# Mutating a minibinder against a Pseudomonas veronii YybH family protein

The target was a YybH family protein from Pseudomonas veronii.

Target sequence: MPSTAPQLEQIKTTLQQIQDLWHQGKADDVVSHYASDAILTGEGIPVVVRGSEQLQQGLAGLLASAPDANFDIRIGRVLAEDVAETWITVSAQSSGLALRALLVWVRIGGAWQIKSESFSAGGSF

Starting binder: SPIPFAFYDEEGDLMMSFFGKFPKNLDVEKVKKGPIEFEDDDFIYFAEYKLVSGQDVYIVTHEPR

All structures and binding outcomes described here were predicted by computation rather than measured.

## 1. F7H, D9N, K50T

Binder F7 lay against target G58, G61 and L62, K50 hydrogen-bonded to the backbone of target A64, and D9 had no steady partner. The mutant underperformed the starting design in silico by a wide margin and had no reliable pose. Histidine may be too polar for that glycine-rich helix face, although no mutation was tested separately.

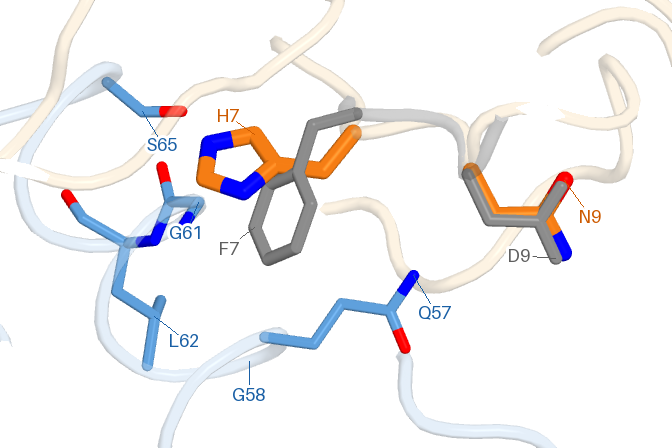
F7H and D9N, overlaid on the starting pose near target G58, G61 and L62, with old side chains gray, new ones orange and target residues blue. These views use one predicted model apiece and draw its polar contacts as dashes; the discussion ignores those that don't recur across predictions.

## 2. M16Y, F18Q, I59H

M16 touched target I45, G58 and L62, F18 touched L62, L99 and F119, and I59 rested on A64. This mutant was expected to be a weaker binder. Y16 packed against target G44, I45, L62 and F119, and H59 hydrogen-bonded to S65, but Q18 only grazed the surface. Lost hydrophobic packing, including that of binder I3 and V52, may have outweighed the gains.

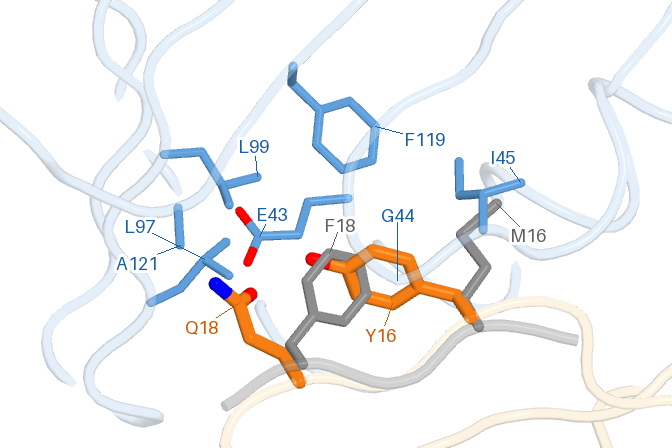
M16Y and F18Q near target I45, L99 and F119.

## 3. F5Y, M15L, S17D

F5 packed against target S65 and L97, M15 met Q57, and S17 paired backbone to backbone with G44. The mutant underperformed badly in silico, with no dependable placement. Aspartate might have been repelled by the nearby target E43, but that is conjecture.

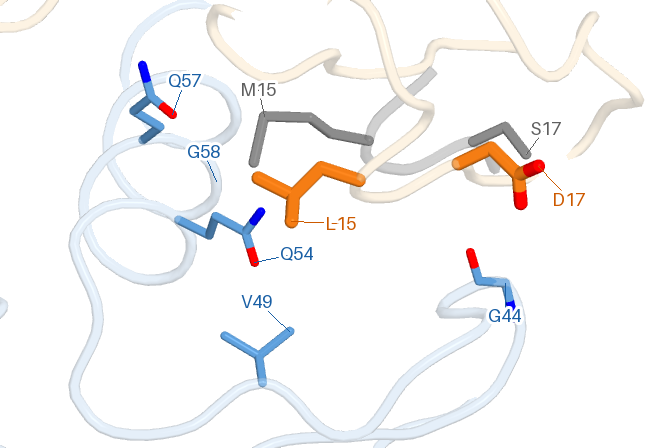
M15L and S17D near target G44 and Q57.

## 4. P2R, E10D, M15F

P2 sat on target G96, while E10 brushed Q57 and M15 packed against it. A much weaker binder was predicted. F15 spread over target V49, Q54, Q57 and G58, but R2 and D10 made only glancing contact. Binder I3 lost its backbone pairing with target S95, suggesting a loosened N-terminus.

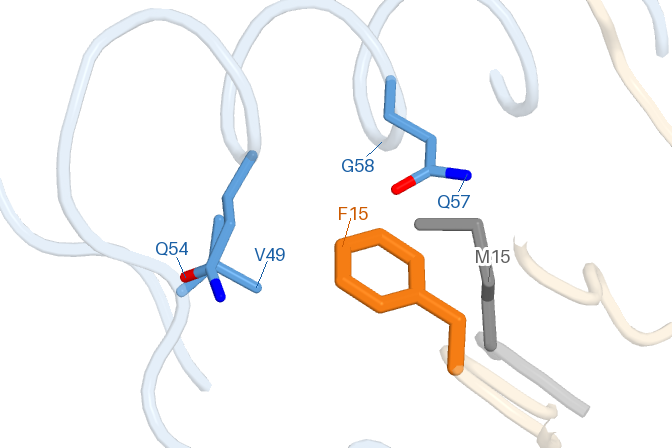
M15F with target V49, Q54, Q57 and G58.

## 5. P2H

Here only the proline on target G96 was replaced. In silico, the mutant greatly underperformed the starting design. H2 hydrogen-bonded to the G96 backbone, while binder S53 lost its hydrogen bonds to target D28. Proline's rigidity may help position the binder, though the contacts do not explain that distant loss.

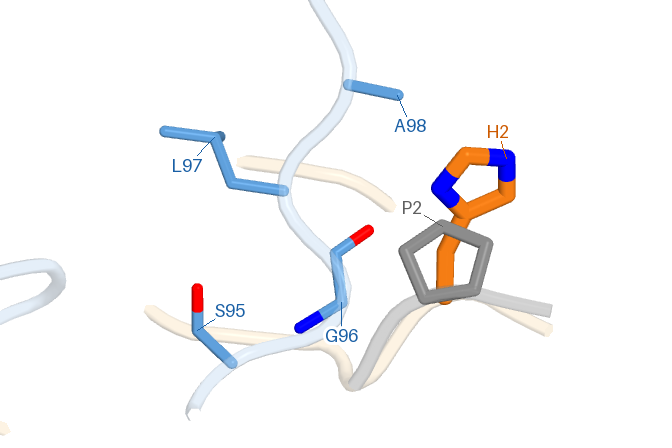
P2H beside target S95 and G96.

## 6. D9V, S17N, F19H

D9 had no regular contact, S17 paired with target G44, and F19 covered L97 and L99. The mutant was expected to bind more weakly. V9 reached target Q57 and N17 kept the backbone pairing, but H19 merely skimmed A121. Uncovering the target's leucines was a plausible cost.

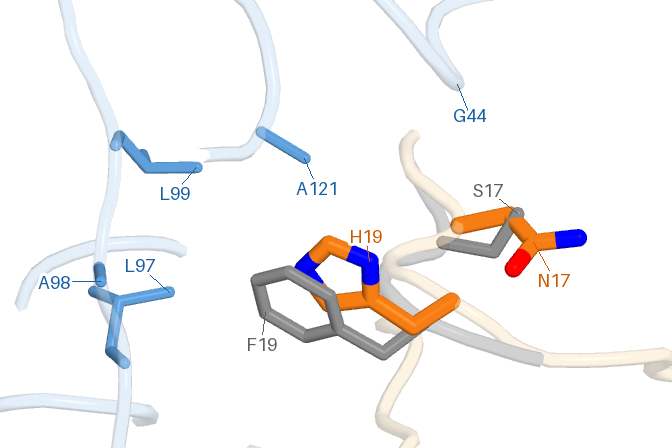
F19H and S17N near target G44, L97 and L99.

## 7. P2M, F7H, F18S

These mutations replaced the proline on target G96 and the phenylalanines flanking target L62. The mutant underperformed severely in silico, and its position was uncertain. Making both phenylalanine sites polar probably removed too much hydrophobic surface.

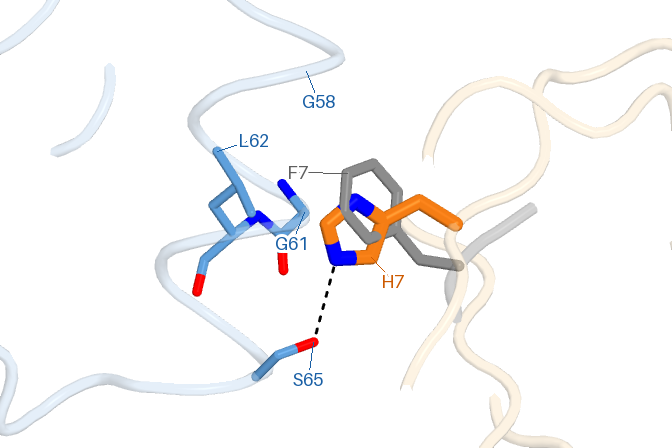
F7H near target G58, G61 and L62.

## 8. F19M, S53K, Q55E

F19 lay on target L97 and L99, and Q55 on Q56, Q57 and A60. S53 hydrogen-bonded to the target backbone at G25, A27 and D28, and to the D28 side chain. Predicted binding was far weaker, with no trustworthy pose. Lysine might have paired with D28, but was probably too long for the serine's niche.

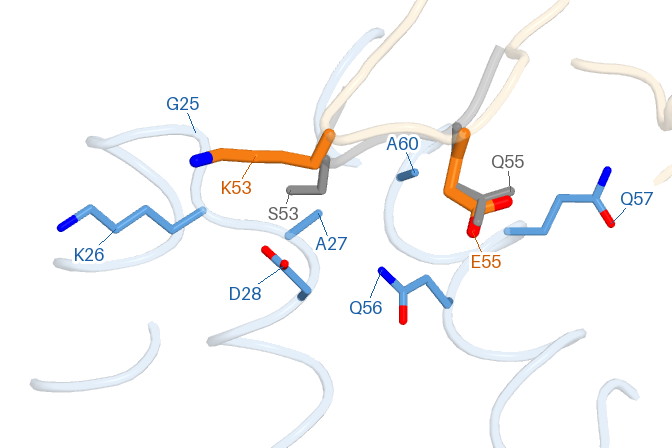
S53K and Q55E near target A27, D28 and Q57.

## 9. E10I, F18Y, K50D

E10 grazed target Q57, F18 packed against L62, L99 and F119, and K50 bonded to the A64 backbone. The mutant heavily underperformed in silico and could not be placed with confidence. Aspartate cannot normally donate a hydrogen bond as lysine does, and the tyrosine hydroxyl may have suited the nonpolar patch poorly.

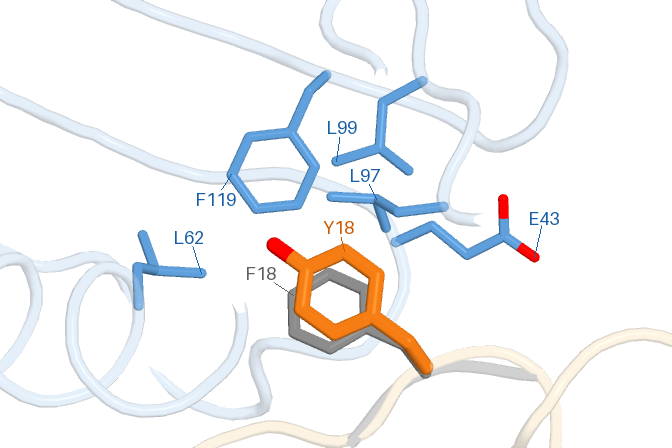
F18Y overlaid on the starting pose near target L62, L99 and F119.

## 10. F19Y

This mutation added a hydroxyl to the ring lying on target L97 and L99. The mutant outperformed the starting design in silico and became the running best. Y19 gave up L99 but kept L97 and hydrogen-bonded to the target's A98 backbone. Tyrosine probably suited a strand offering both a greasy side chain and an accessible backbone.

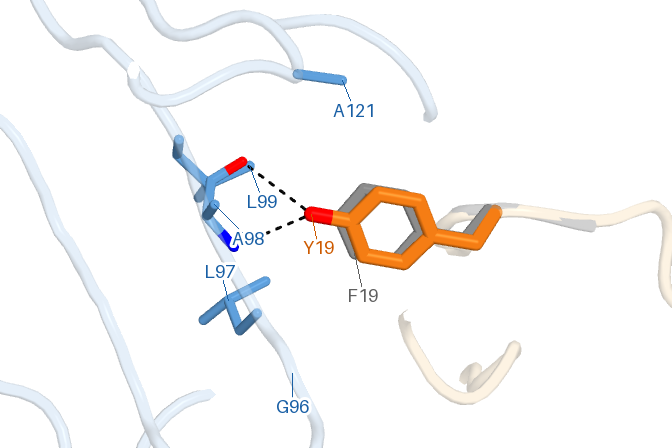
F19Y beside target L97, A98 and L99.

## 11. Y19D

Aspartate replaced the tyrosine that touched target L97 and bonded to A98. The mutant was expected to be a weaker binder than the running best, so Y19 stayed. D19 made no lasting contact, presumably being too short and too polar to cover the leucine.

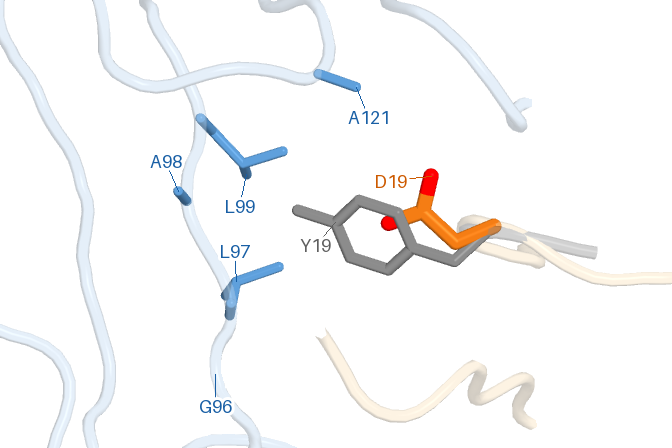
Y19D near target L97 and A98.

## 12. F7R, E10H, S17I

F7 rested on target G58, G61 and L62, E10 skimmed Q57, and S17 paired with G44. In silico this mutant underperformed by a long way, leaving no credible pose. Arginine would bring charge to a flat, nonpolar surface, which may have contributed.

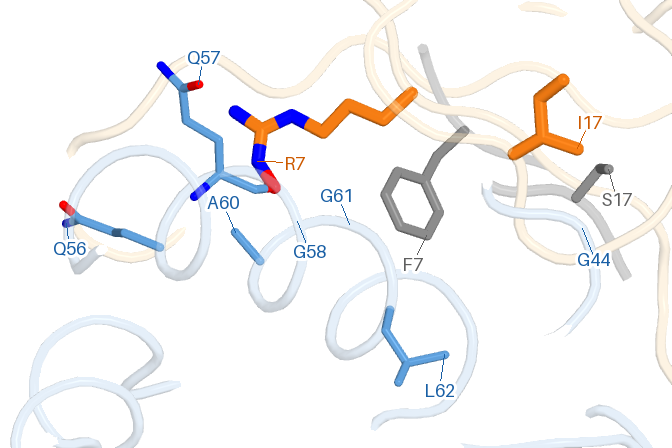
F7R and S17I near target G44, G61 and L62.

## 13. F5I, L14Y, S53A

F5 contacted target S65 and L97, L14 brushed P46, and S53 bonded to the backbone of G25 and A27. A far weaker binder was expected, and no pose was convincing. Alanine lacks the serine hydroxyl, a likely cost that could not be separated from the other mutations.

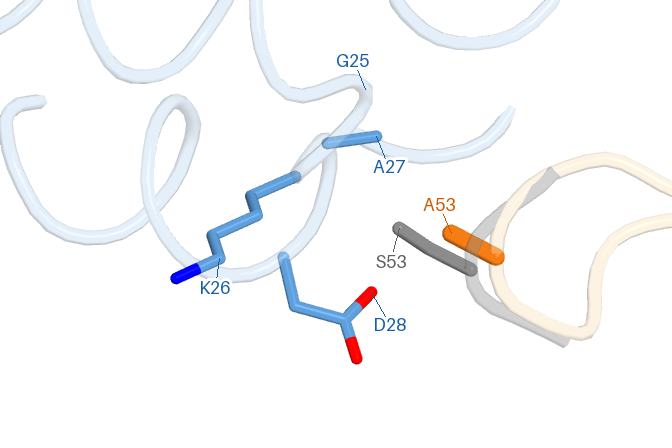
S53A near target G25, A27 and D28.

## 14. L14F, F18L, K50R

L14 made glancing contact with target P46, F18 packed against L62, L99 and F119, and K50 bonded to the A64 backbone. The mutant outperformed the running best in silico by a large margin, and all three mutations were carried forward alongside Y19.

F14 now packed on target P46, L18 on E43 and A121, and R50 on A64. Binder M16 shifted off target G58 and gained G44 and F119. Aromatic rings stack well on proline, and the smaller leucine may have let M16 settle more deeply, but no single mutation could be credited.

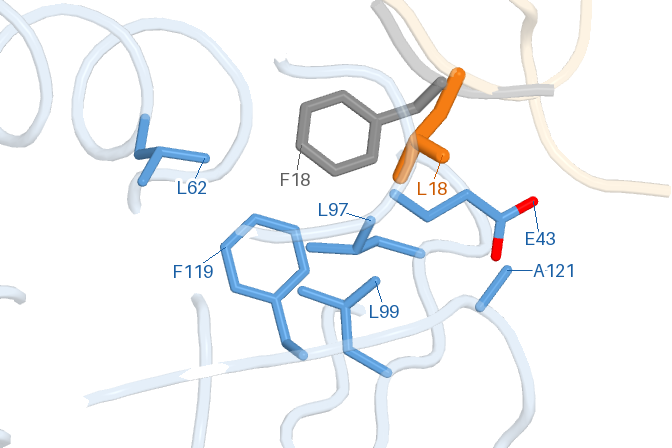
F18L among target E43, F119 and A121.

## 15. P2Y, S17V, I59F

P2 touched target G96, S17 paired with G44, and I59 lay on A64. The mutant was expected to bind much more weakly than the running best and had no well-defined pose. Each side chain grew, so crowding was possible, but the cause remained unresolved.

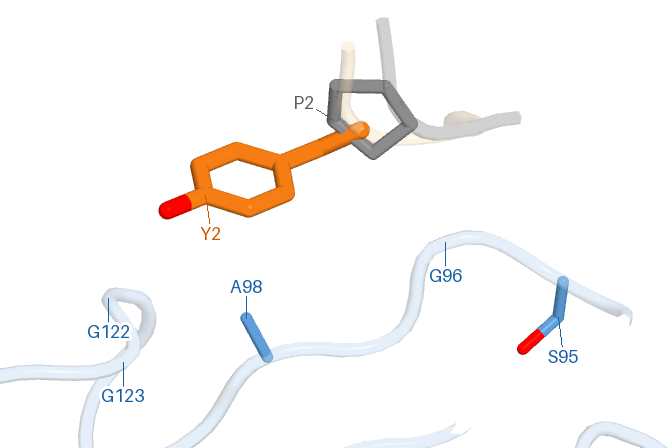
P2Y near target S95 and G96.

## 16. S53N

Asparagine replaced the serine bonded to target G25, A27 and D28. This mutant underperformed sharply in silico. N53 packed against target K26 and kept the A27 backbone bond, but lost those to G25 and D28. Polarity alone was apparently insufficient, and the niche seemed to need a compact hydroxyl.

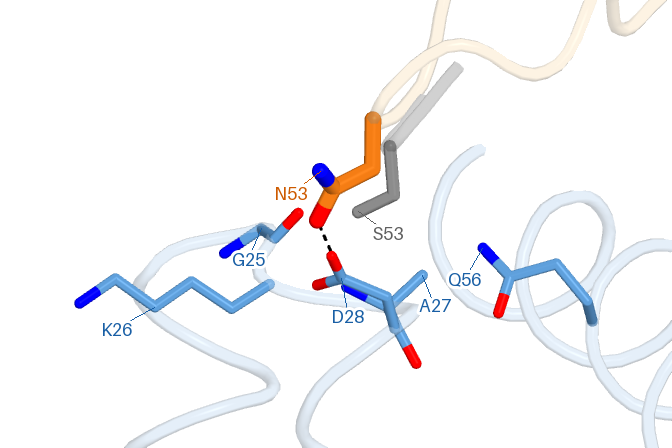
S53N beside target G25, K26, A27 and D28.

## 17. F5Y, M15Y, M16R

F5 lay on target S65 and L97, M15 on Q57, and M16 among G44, I45, L62 and F119. The prediction was a far weaker binder with no reliable placement. Burying arginine's charge in the methionine's hydrophobic site was a likely contributor.

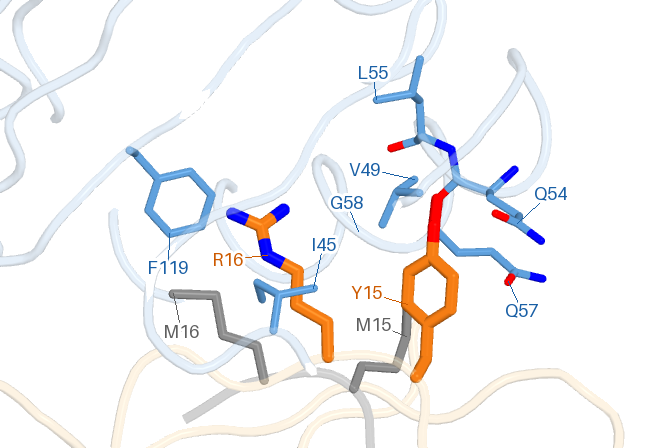
M16R and M15Y near target I45, Q57 and F119.

## 18. M15Y, S53N, Q55Y

M15 and Q55 both touched target Q57, Q55 also met Q56 and A60, and S53 bonded to G25, A27 and D28. The mutant greatly underperformed in silico, with its pose in doubt. S53N had been costly alone, and the tyrosines evidently did not compensate.

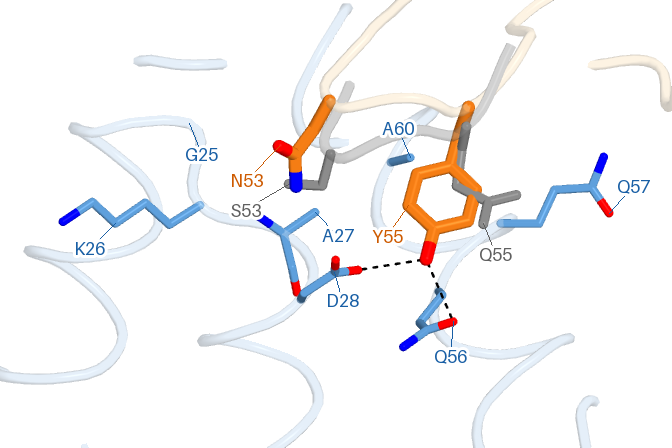
Q55Y and S53N near target D28, Q56 and Q57.

## 19. F7L, Y19V, S53Y

F7 covered target G58, G61 and L62, Y19 engaged L97 and A98, and S53 nestled against A27 and D28. Much weaker binding was expected, and no pose could be trusted. Valine has no side-chain hydrogen-bonding group, and tyrosine was probably too bulky at 53.

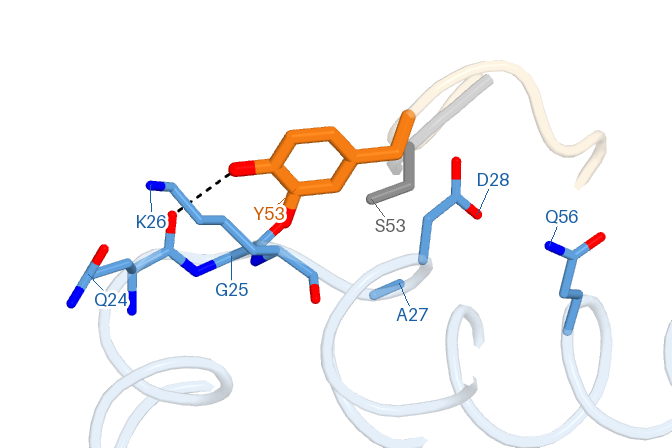
S53Y near target G25, A27 and D28.

## What the target wants from a binder

The best design overall was mutant 14, carrying L14F, F18L, F19Y and K50R. It far outperformed the starting design in silico and had a confidently predicted interface.

Final binder: SPIPFAFYDEEGDFMMSLYGKFPKNLDVEKVKKGPIEFEDDDFIYFAEYRLVSGQDVYIVTHEPR

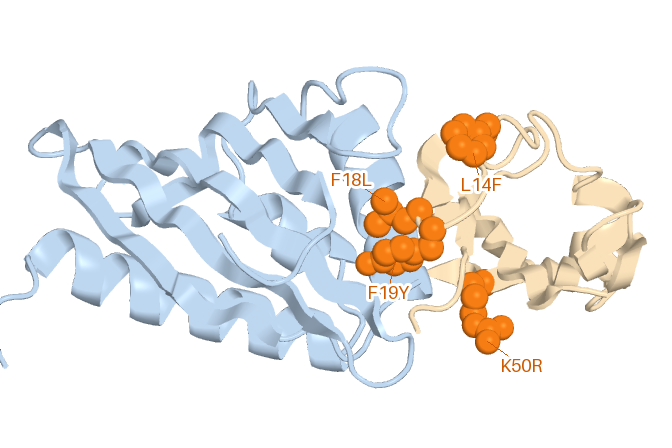
The final complex, with the target pale blue, the binder pale orange and the side chains changed from the start as orange spheres.

The predictions favored a hydrophobic center, with binder F5 on target L97, F7 on the helix face at G58, G61 and L62, and M16 against I45, L62 and F119. Binder V52, Q55, V57 and I59 lined the same helix between target Q56 and A64. The combination of an aromatic at 14, leucine at 18 and arginine at 50 was favored as a set.

Around this center, the predictions favored precise hydrogen bonds: backbone pairing of binder I3 with target S95 and of S17 with G44, a tyrosine at 19 reaching A98, and a small serine at 53 fitting against G25, A27 and D28. Single mutations supported P2, Y19 and S53 most directly.

The changes to avoid were replacing P2 or S53 and putting aspartate at 19. Polar or charged side chains at 7 and 18, and arginine at 16, were also disfavored, though that evidence came only from combined mutations.